Segregation and condensation protein B from Mycoplasma mobile presents a mixed surface: nonpolar side chains from its helices and loops lie beside acidic and other polar groups. A binder must cover the former without stranding the latter away from water or a bonding partner.

Target sequence: MNNKIIEALIYIQGEEGLSSEQLQKVLKSESISSARALLKVFKEKWNNEQHGIKVEEFNDVYKFATIKDVKDYVSELVTIIKKQRLSNAAIEVAGIVAYKQPISKSQINKIRGVASEIVVNTLLIKGIIEEVGIAQTPGNPILYGVTAKFYDYFKIKSLHELPNLKEFDDTGEYESIEDFDLYSSQREDQDE

Starting minibinder, 83 residues: QKLSLKKGAHENADKLISYVKSNPDMSEEEFKRAFFSIFFGDEILDTGLSIDELIDSLDPKALLWFMILLWPFRLYMRRRRRR

The binder meets this site mainly through helix 5, with support from helix 1. All structures and effects on binding are computed estimates, presumably reasonable but not measured. Each variant is built on and compared with the current lead, initially the starting design.

## Variant 1: M67Q

Binder M67, in helix 5, rests against target N88, I91 and E92. M67Q is expected to leave the strength of the complex about the same and is not kept. Glutamine still reaches target I91 and E92, suggesting that methionine is not essential here.

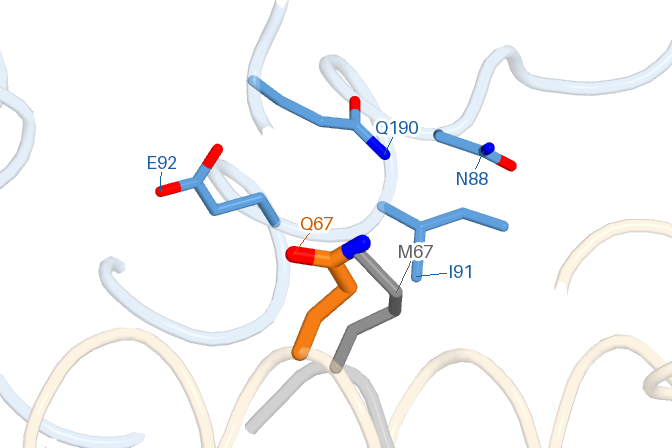
M67Q is shown with the old side chain in gray, the new one in orange, and target N88, I91, E92 and Q190 in blue. Here and below, any dashes link polar atoms that lie close in one sampled model; the description keeps to bonds found in a majority of the models.

## Variant 2: P60V

Binder P60, early in helix 5, contacts target Y153. The predicted outcome of P60V is improved engagement, and this variant becomes the current lead. Valine touches both Y153 and F154 of the target, so its branched nonpolar side chain probably covers this aromatic patch more fully.

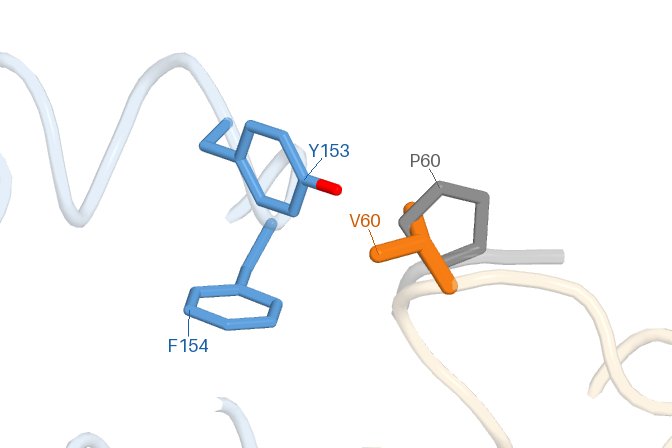
P60V is shown beside target Y153 and F154.

## Variant 3: M67Q

M67Q returns, now alongside V60, with the methionine again lying against target N88, I91 and E92. It is expected to leave binding as is and is set aside. Glutamine retains target N88 and I91, apparently an adequate substitute of similar length.

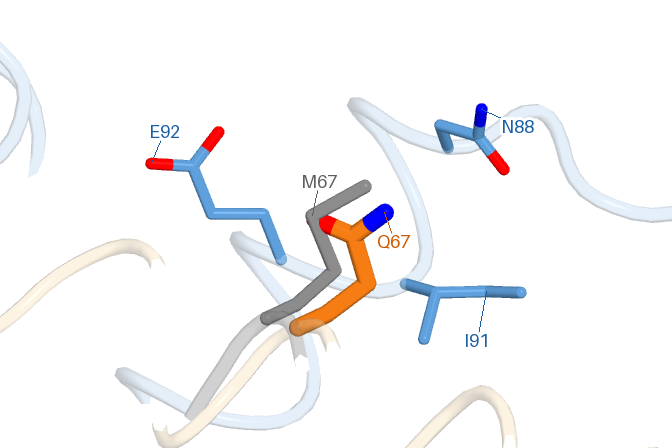
M67Q is shown with target N88, I91 and E92.

## Variant 4: L75Q

In the current lead, L75 of helix 5 has no consistent target partner. Under L75Q, predicted binding is essentially unaffected, and leucine stays. Glutamine only grazes target I111, so there seems to be little contact to gain or lose.

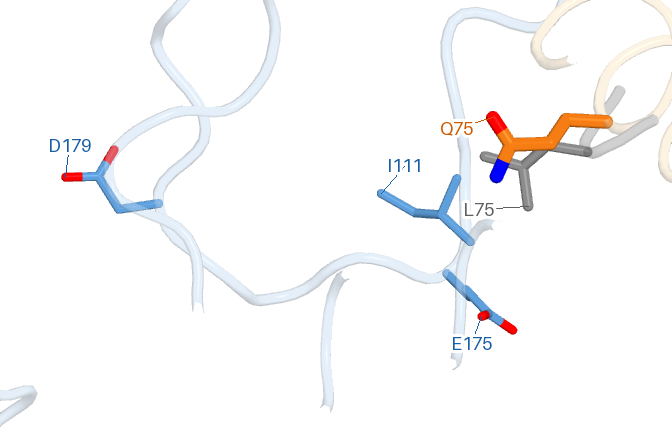
L75Q is shown near target I111, E175 and D179.

## Variant 5: Y76S

Binder Y76, in helix 5, lies against target F168 and T171. Relative to the current lead, Y76S is predicted to be equivalent and is not adopted. Serine forms a hydrogen bond with target D170, which may offset the lost ring packing.

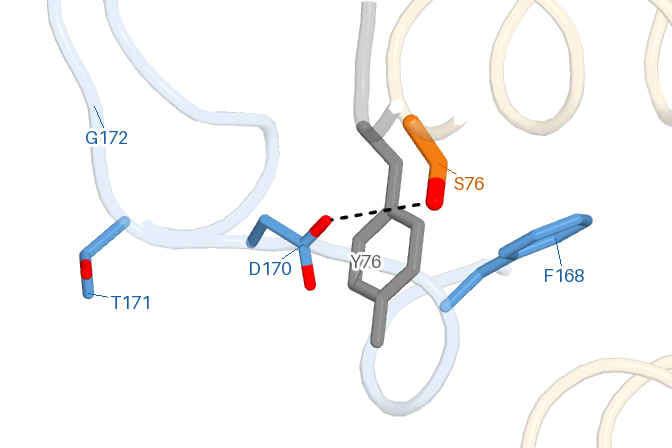
Y76S is shown with target F168, D170, T171 and G172.

## Variant 6: R79H

Binder R79, late in helix 5, brushes target E173, Y174 and E175. R79H is expected to leave the complex about as stable, so arginine remains. Histidine settles against target Y174 and I177, but contacts with this stretch appear to add little.

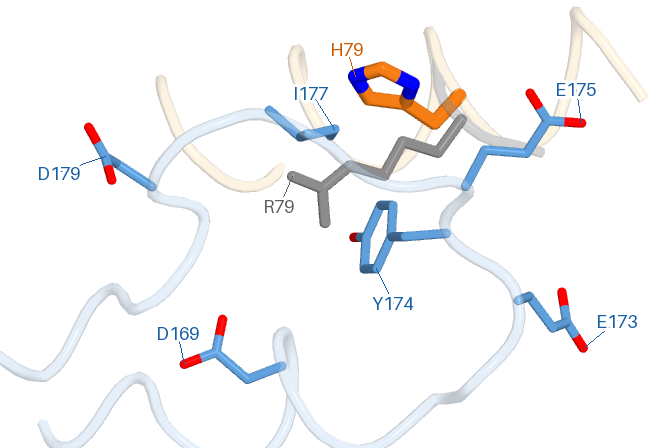
R79H is shown among target residues including E173, Y174, E175 and I177.

## Variant 7: K21S+K61W

Binder K21, in helix 1, lightly touches target E167 and T171. Binder K61, in helix 5, contacts target I156 and forms a salt bridge with target E161. The predicted outcome of K21S+K61W is a large loss of engagement, and both replacements are dropped.

Serine skims target T171, while tryptophan meets target F154, I156, E161 and L162 without the salt bridge. Binder M67, I68 and W71 lose contact with target I91, L162 and I96, respectively. The bulky ring may disturb the seating of helix 5, although the effects of the two replacements cannot be separated.

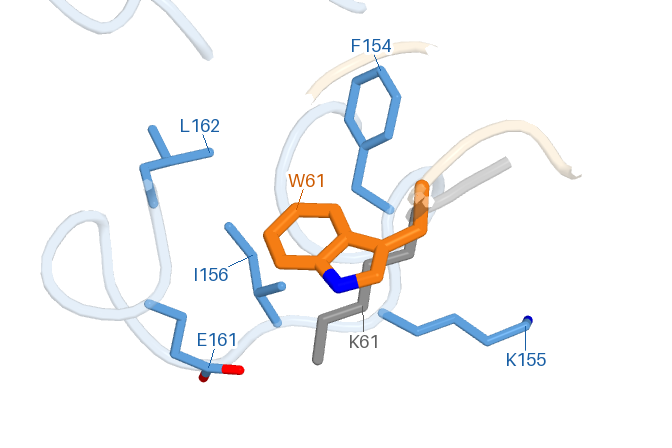
K61W is shown with target F154, K155, I156, E161 and L162.

## Variant 8: M67R

M67R places a positive charge where methionine touches target N88, I91 and E92. It is expected to weaken binding and is discarded. Arginine keeps those neighbors and adds a salt bridge and a backbone hydrogen bond to target D191. However, binder I68 loses target P163, and binder Y76 loses target F168. Accommodating the charge may cost more in packing elsewhere than the new pairing returns.

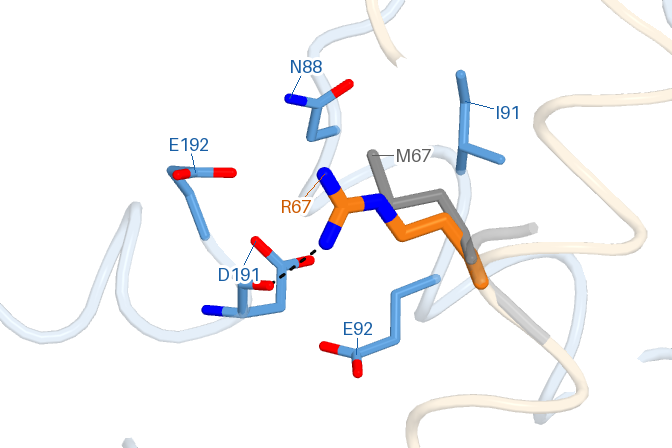
M67R is shown with target N88, I91, E92, D191 and E192.

## Variant 9: K61Y

K61Y replaces the binder lysine that touches target I156 and pairs with target E161. Under this replacement, modelled binding is about the same, and lysine stays. Tyrosine keeps only the I156 contact, suggesting that the salt bridge is dispensable.

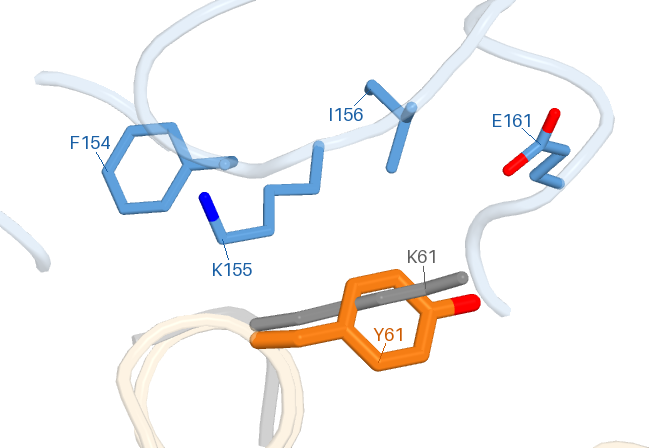
K61Y is shown with target F154, K155, I156 and E161.

## Variant 10: M67Q+Y76R

Binder M67 contacts target N88, I91 and E92, while binder Y76 contacts target F168 and T171. Compared with the current lead, M67Q+Y76R is predicted to bind slightly better, and both replacements are carried forward.

Glutamine keeps the methionine's neighbors, and arginine trades ring packing for a salt bridge with target D170. Binder R78 also gains a hydrogen bond to the backbone of target R112. Since M67Q alone is neutral in this background, the gain plausibly comes from placing arginine near an acidic loop, either by itself or in concert with glutamine.

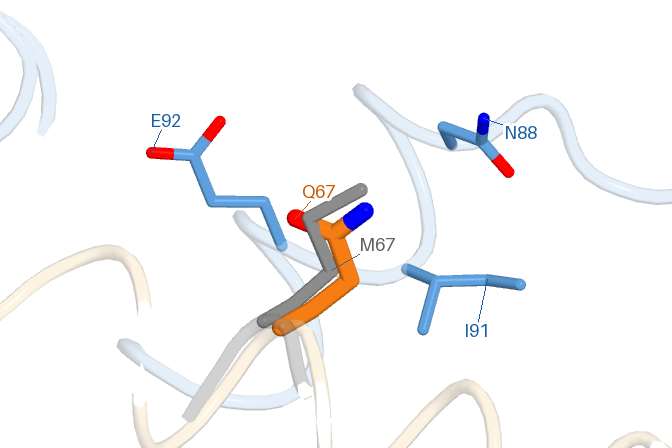
M67Q is shown beside target N88, I91 and E92.

## Variant 11: W65N

Binder W65, in helix 5, covers target loop residues L162 and P163. W65N is expected to weaken the complex and is rejected. Asparagine reaches only P163, and is probably too small and polar to replace the broad tryptophan ring on this nonpolar surface.

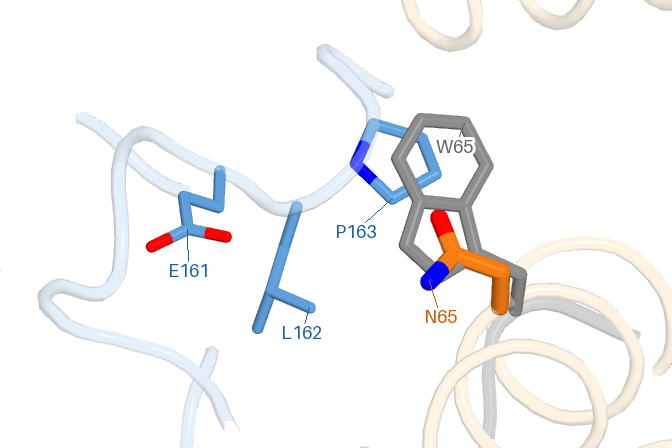
W65N is shown with target E161, L162 and P163.

## Variant 12: S4A

Binder S4 sits in a loop and makes no lasting contact with the target. The computed outcome of S4A is no appreciable change in engagement, so serine remains. Alanine likewise finds no partner. The salt bridge between binder R74 and target E92 disappears in this model without evident cost.

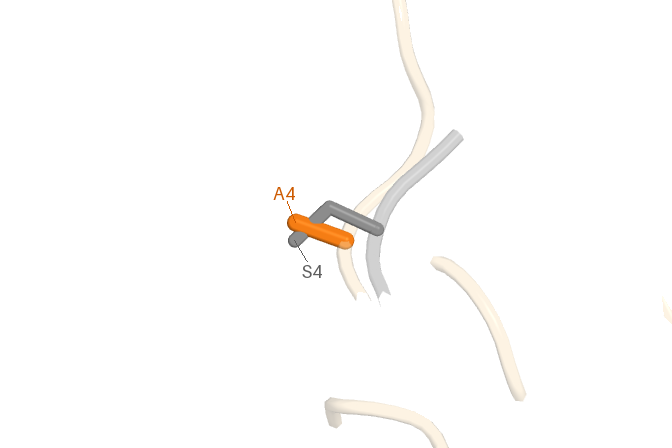
S4A is shown, with no target residue close enough to draw.

## Variant 13: K61Y

K61Y recurs in the lead carrying Q67 and R76, where lysine still touches target I156 and pairs with target E161. It is expected to leave binding as is and is not retained. Tyrosine again contacts I156 alone, supporting the inference that this position does not require a charge.

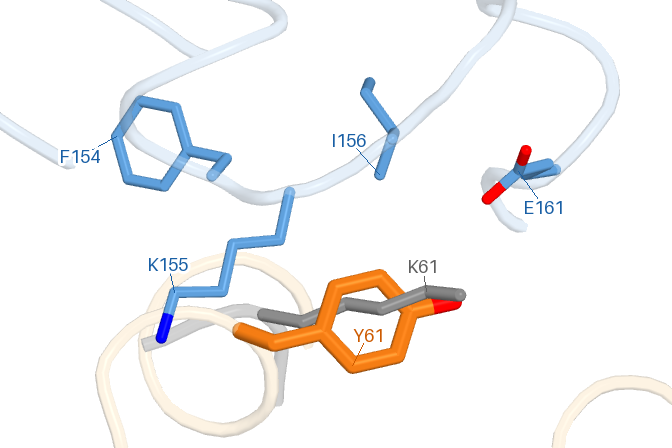
K61Y is shown beside target F154, K155, I156 and E161.

## Variant 14: Q67F

Binder Q67 lies against target N88, I91 and E92. Under Q67F, predicted binding is essentially unaffected, and glutamine stays. Phenylalanine meets the same residues, so this partly polar patch seems to accept a ring without rewarding it.

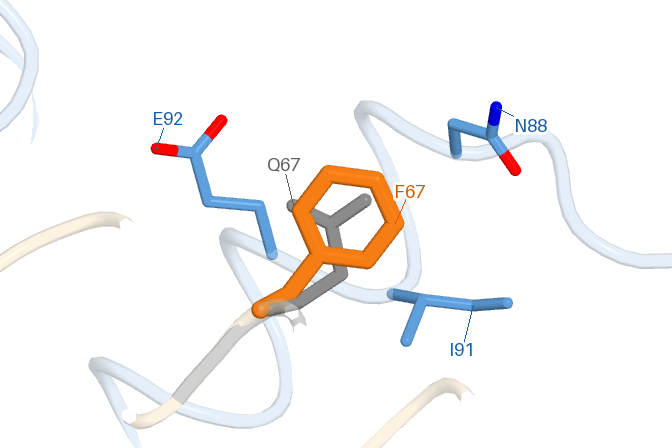
Q67F is shown with target N88, I91 and E92.

## Variant 15: Q67Y

Q67Y puts a hydroxyl-bearing ring where glutamine meets target N88, I91 and E92. Against the current lead, it is computed to be equivalent and is not kept. Tyrosine preserves these contacts and adds a hydrogen bond to target N88, which may merely replace bonds to water.

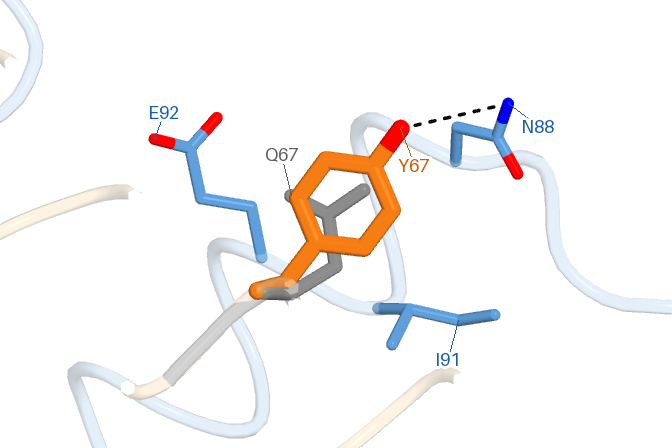
Q67Y is shown with target N88, I91 and E92.

## Variant 16: I68T+W71M

In the middle of helix 5, binder I68 nestles among target G95, Y99, L162, P163 and L165. Binder W71 spans target E92, I96, Y99, K100, I111 and L165. I68T+W71M is expected to weaken the complex, and neither replacement is kept.

Threonine retains only target Y99, while methionine touches target E92, I111 and Y183. Reduced nonpolar burial at the center of the interface is the likely cause, though the share due to each replacement is unknown.

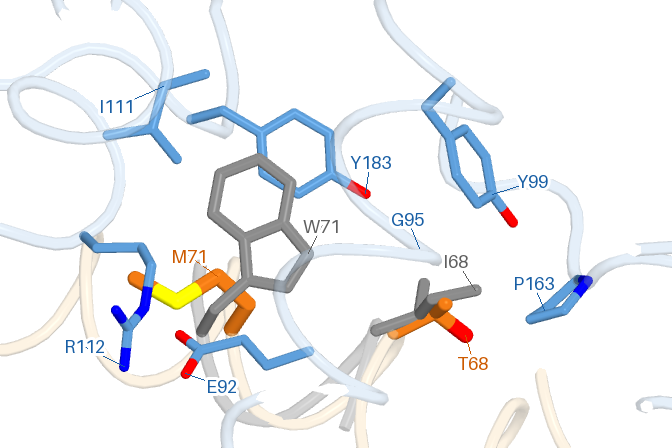
I68T+W71M is shown among target residues including E92, G95, Y99, I111, P163 and Y183.

## Variant 17: L63H

Binder L63, in helix 5, leans on target I91. The predicted outcome of L63H is a slight improvement in engagement, and it becomes the current lead. Histidine keeps the I91 contact and adds a hydrogen bond to target N88. Its polar ring probably suits this boundary between nonpolar and polar surface.

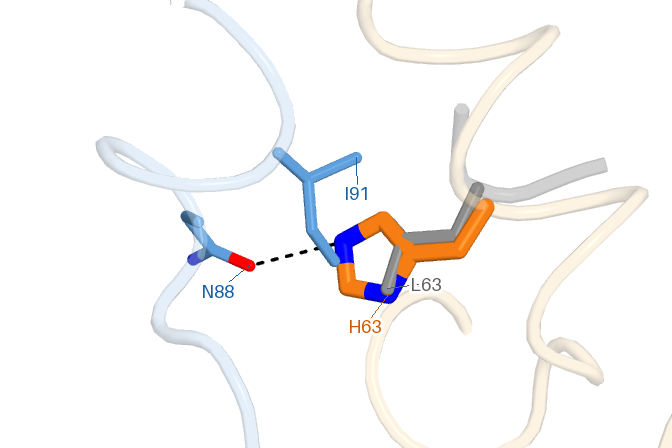
L63H is shown with target N88 and I91.

## The resulting design and the target's preferences

The best design overall is variant 17, which carries P60V+L63H+M67Q+Y76R. It is predicted to bind far better than the starting design, and its interface is modelled with confidence.

Final sequence: QKLSLKKGAHENADKLISYVKSNPDMSEEEFKRAFFSIFFGDEILDTGLSIDELIDSLDVKAHLWFQILLWPFRLRMRRRRRR

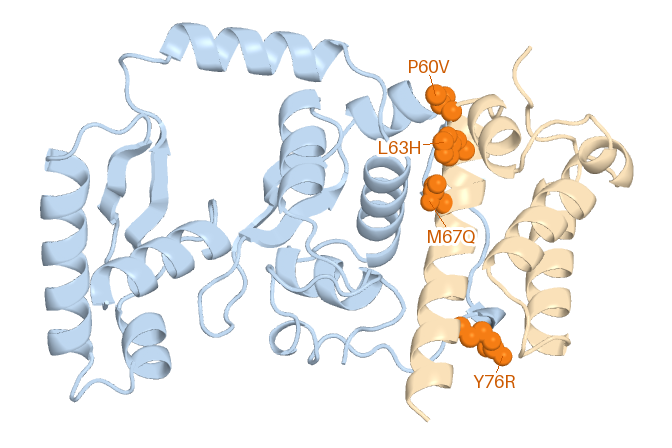
The final complex is shown with the target in pale blue, the binder in pale orange, and side chains that differ from the start as orange spheres.

The predictions favor a helix with a substantial nonpolar face. Binder W65 covers target L162 and P163, while binder I68 and W71 fill the surface around target G95, I96, Y99, I111 and L165. Binder L64 and P72, with I17 and V20 from helix 1, extend this packing, although no variant tests them.

Around that center, the models favor a small branched nonpolar residue at binder position 60, against target Y153 and F154. They slightly favor a residue at binder position 63 that can both touch target I91 and hydrogen bond to target N88. Binder R76 together with Q67 also brings a slight predicted gain, but in the final model R76 rests on target F168 without the D170 salt bridge, so that explanation remains tentative. Binder position 67 accepts methionine, glutamine or an aromatic ring, and position 61 accepts lysine or tyrosine.

The predictions argue against a small polar residue at binder position 65, shrinking positions 68 and 71 together, arginine at position 67, and the K21S+K61W pair. Each of these loses nonpolar contacts at the center, so added polar bonds appear most useful when that packing stays intact.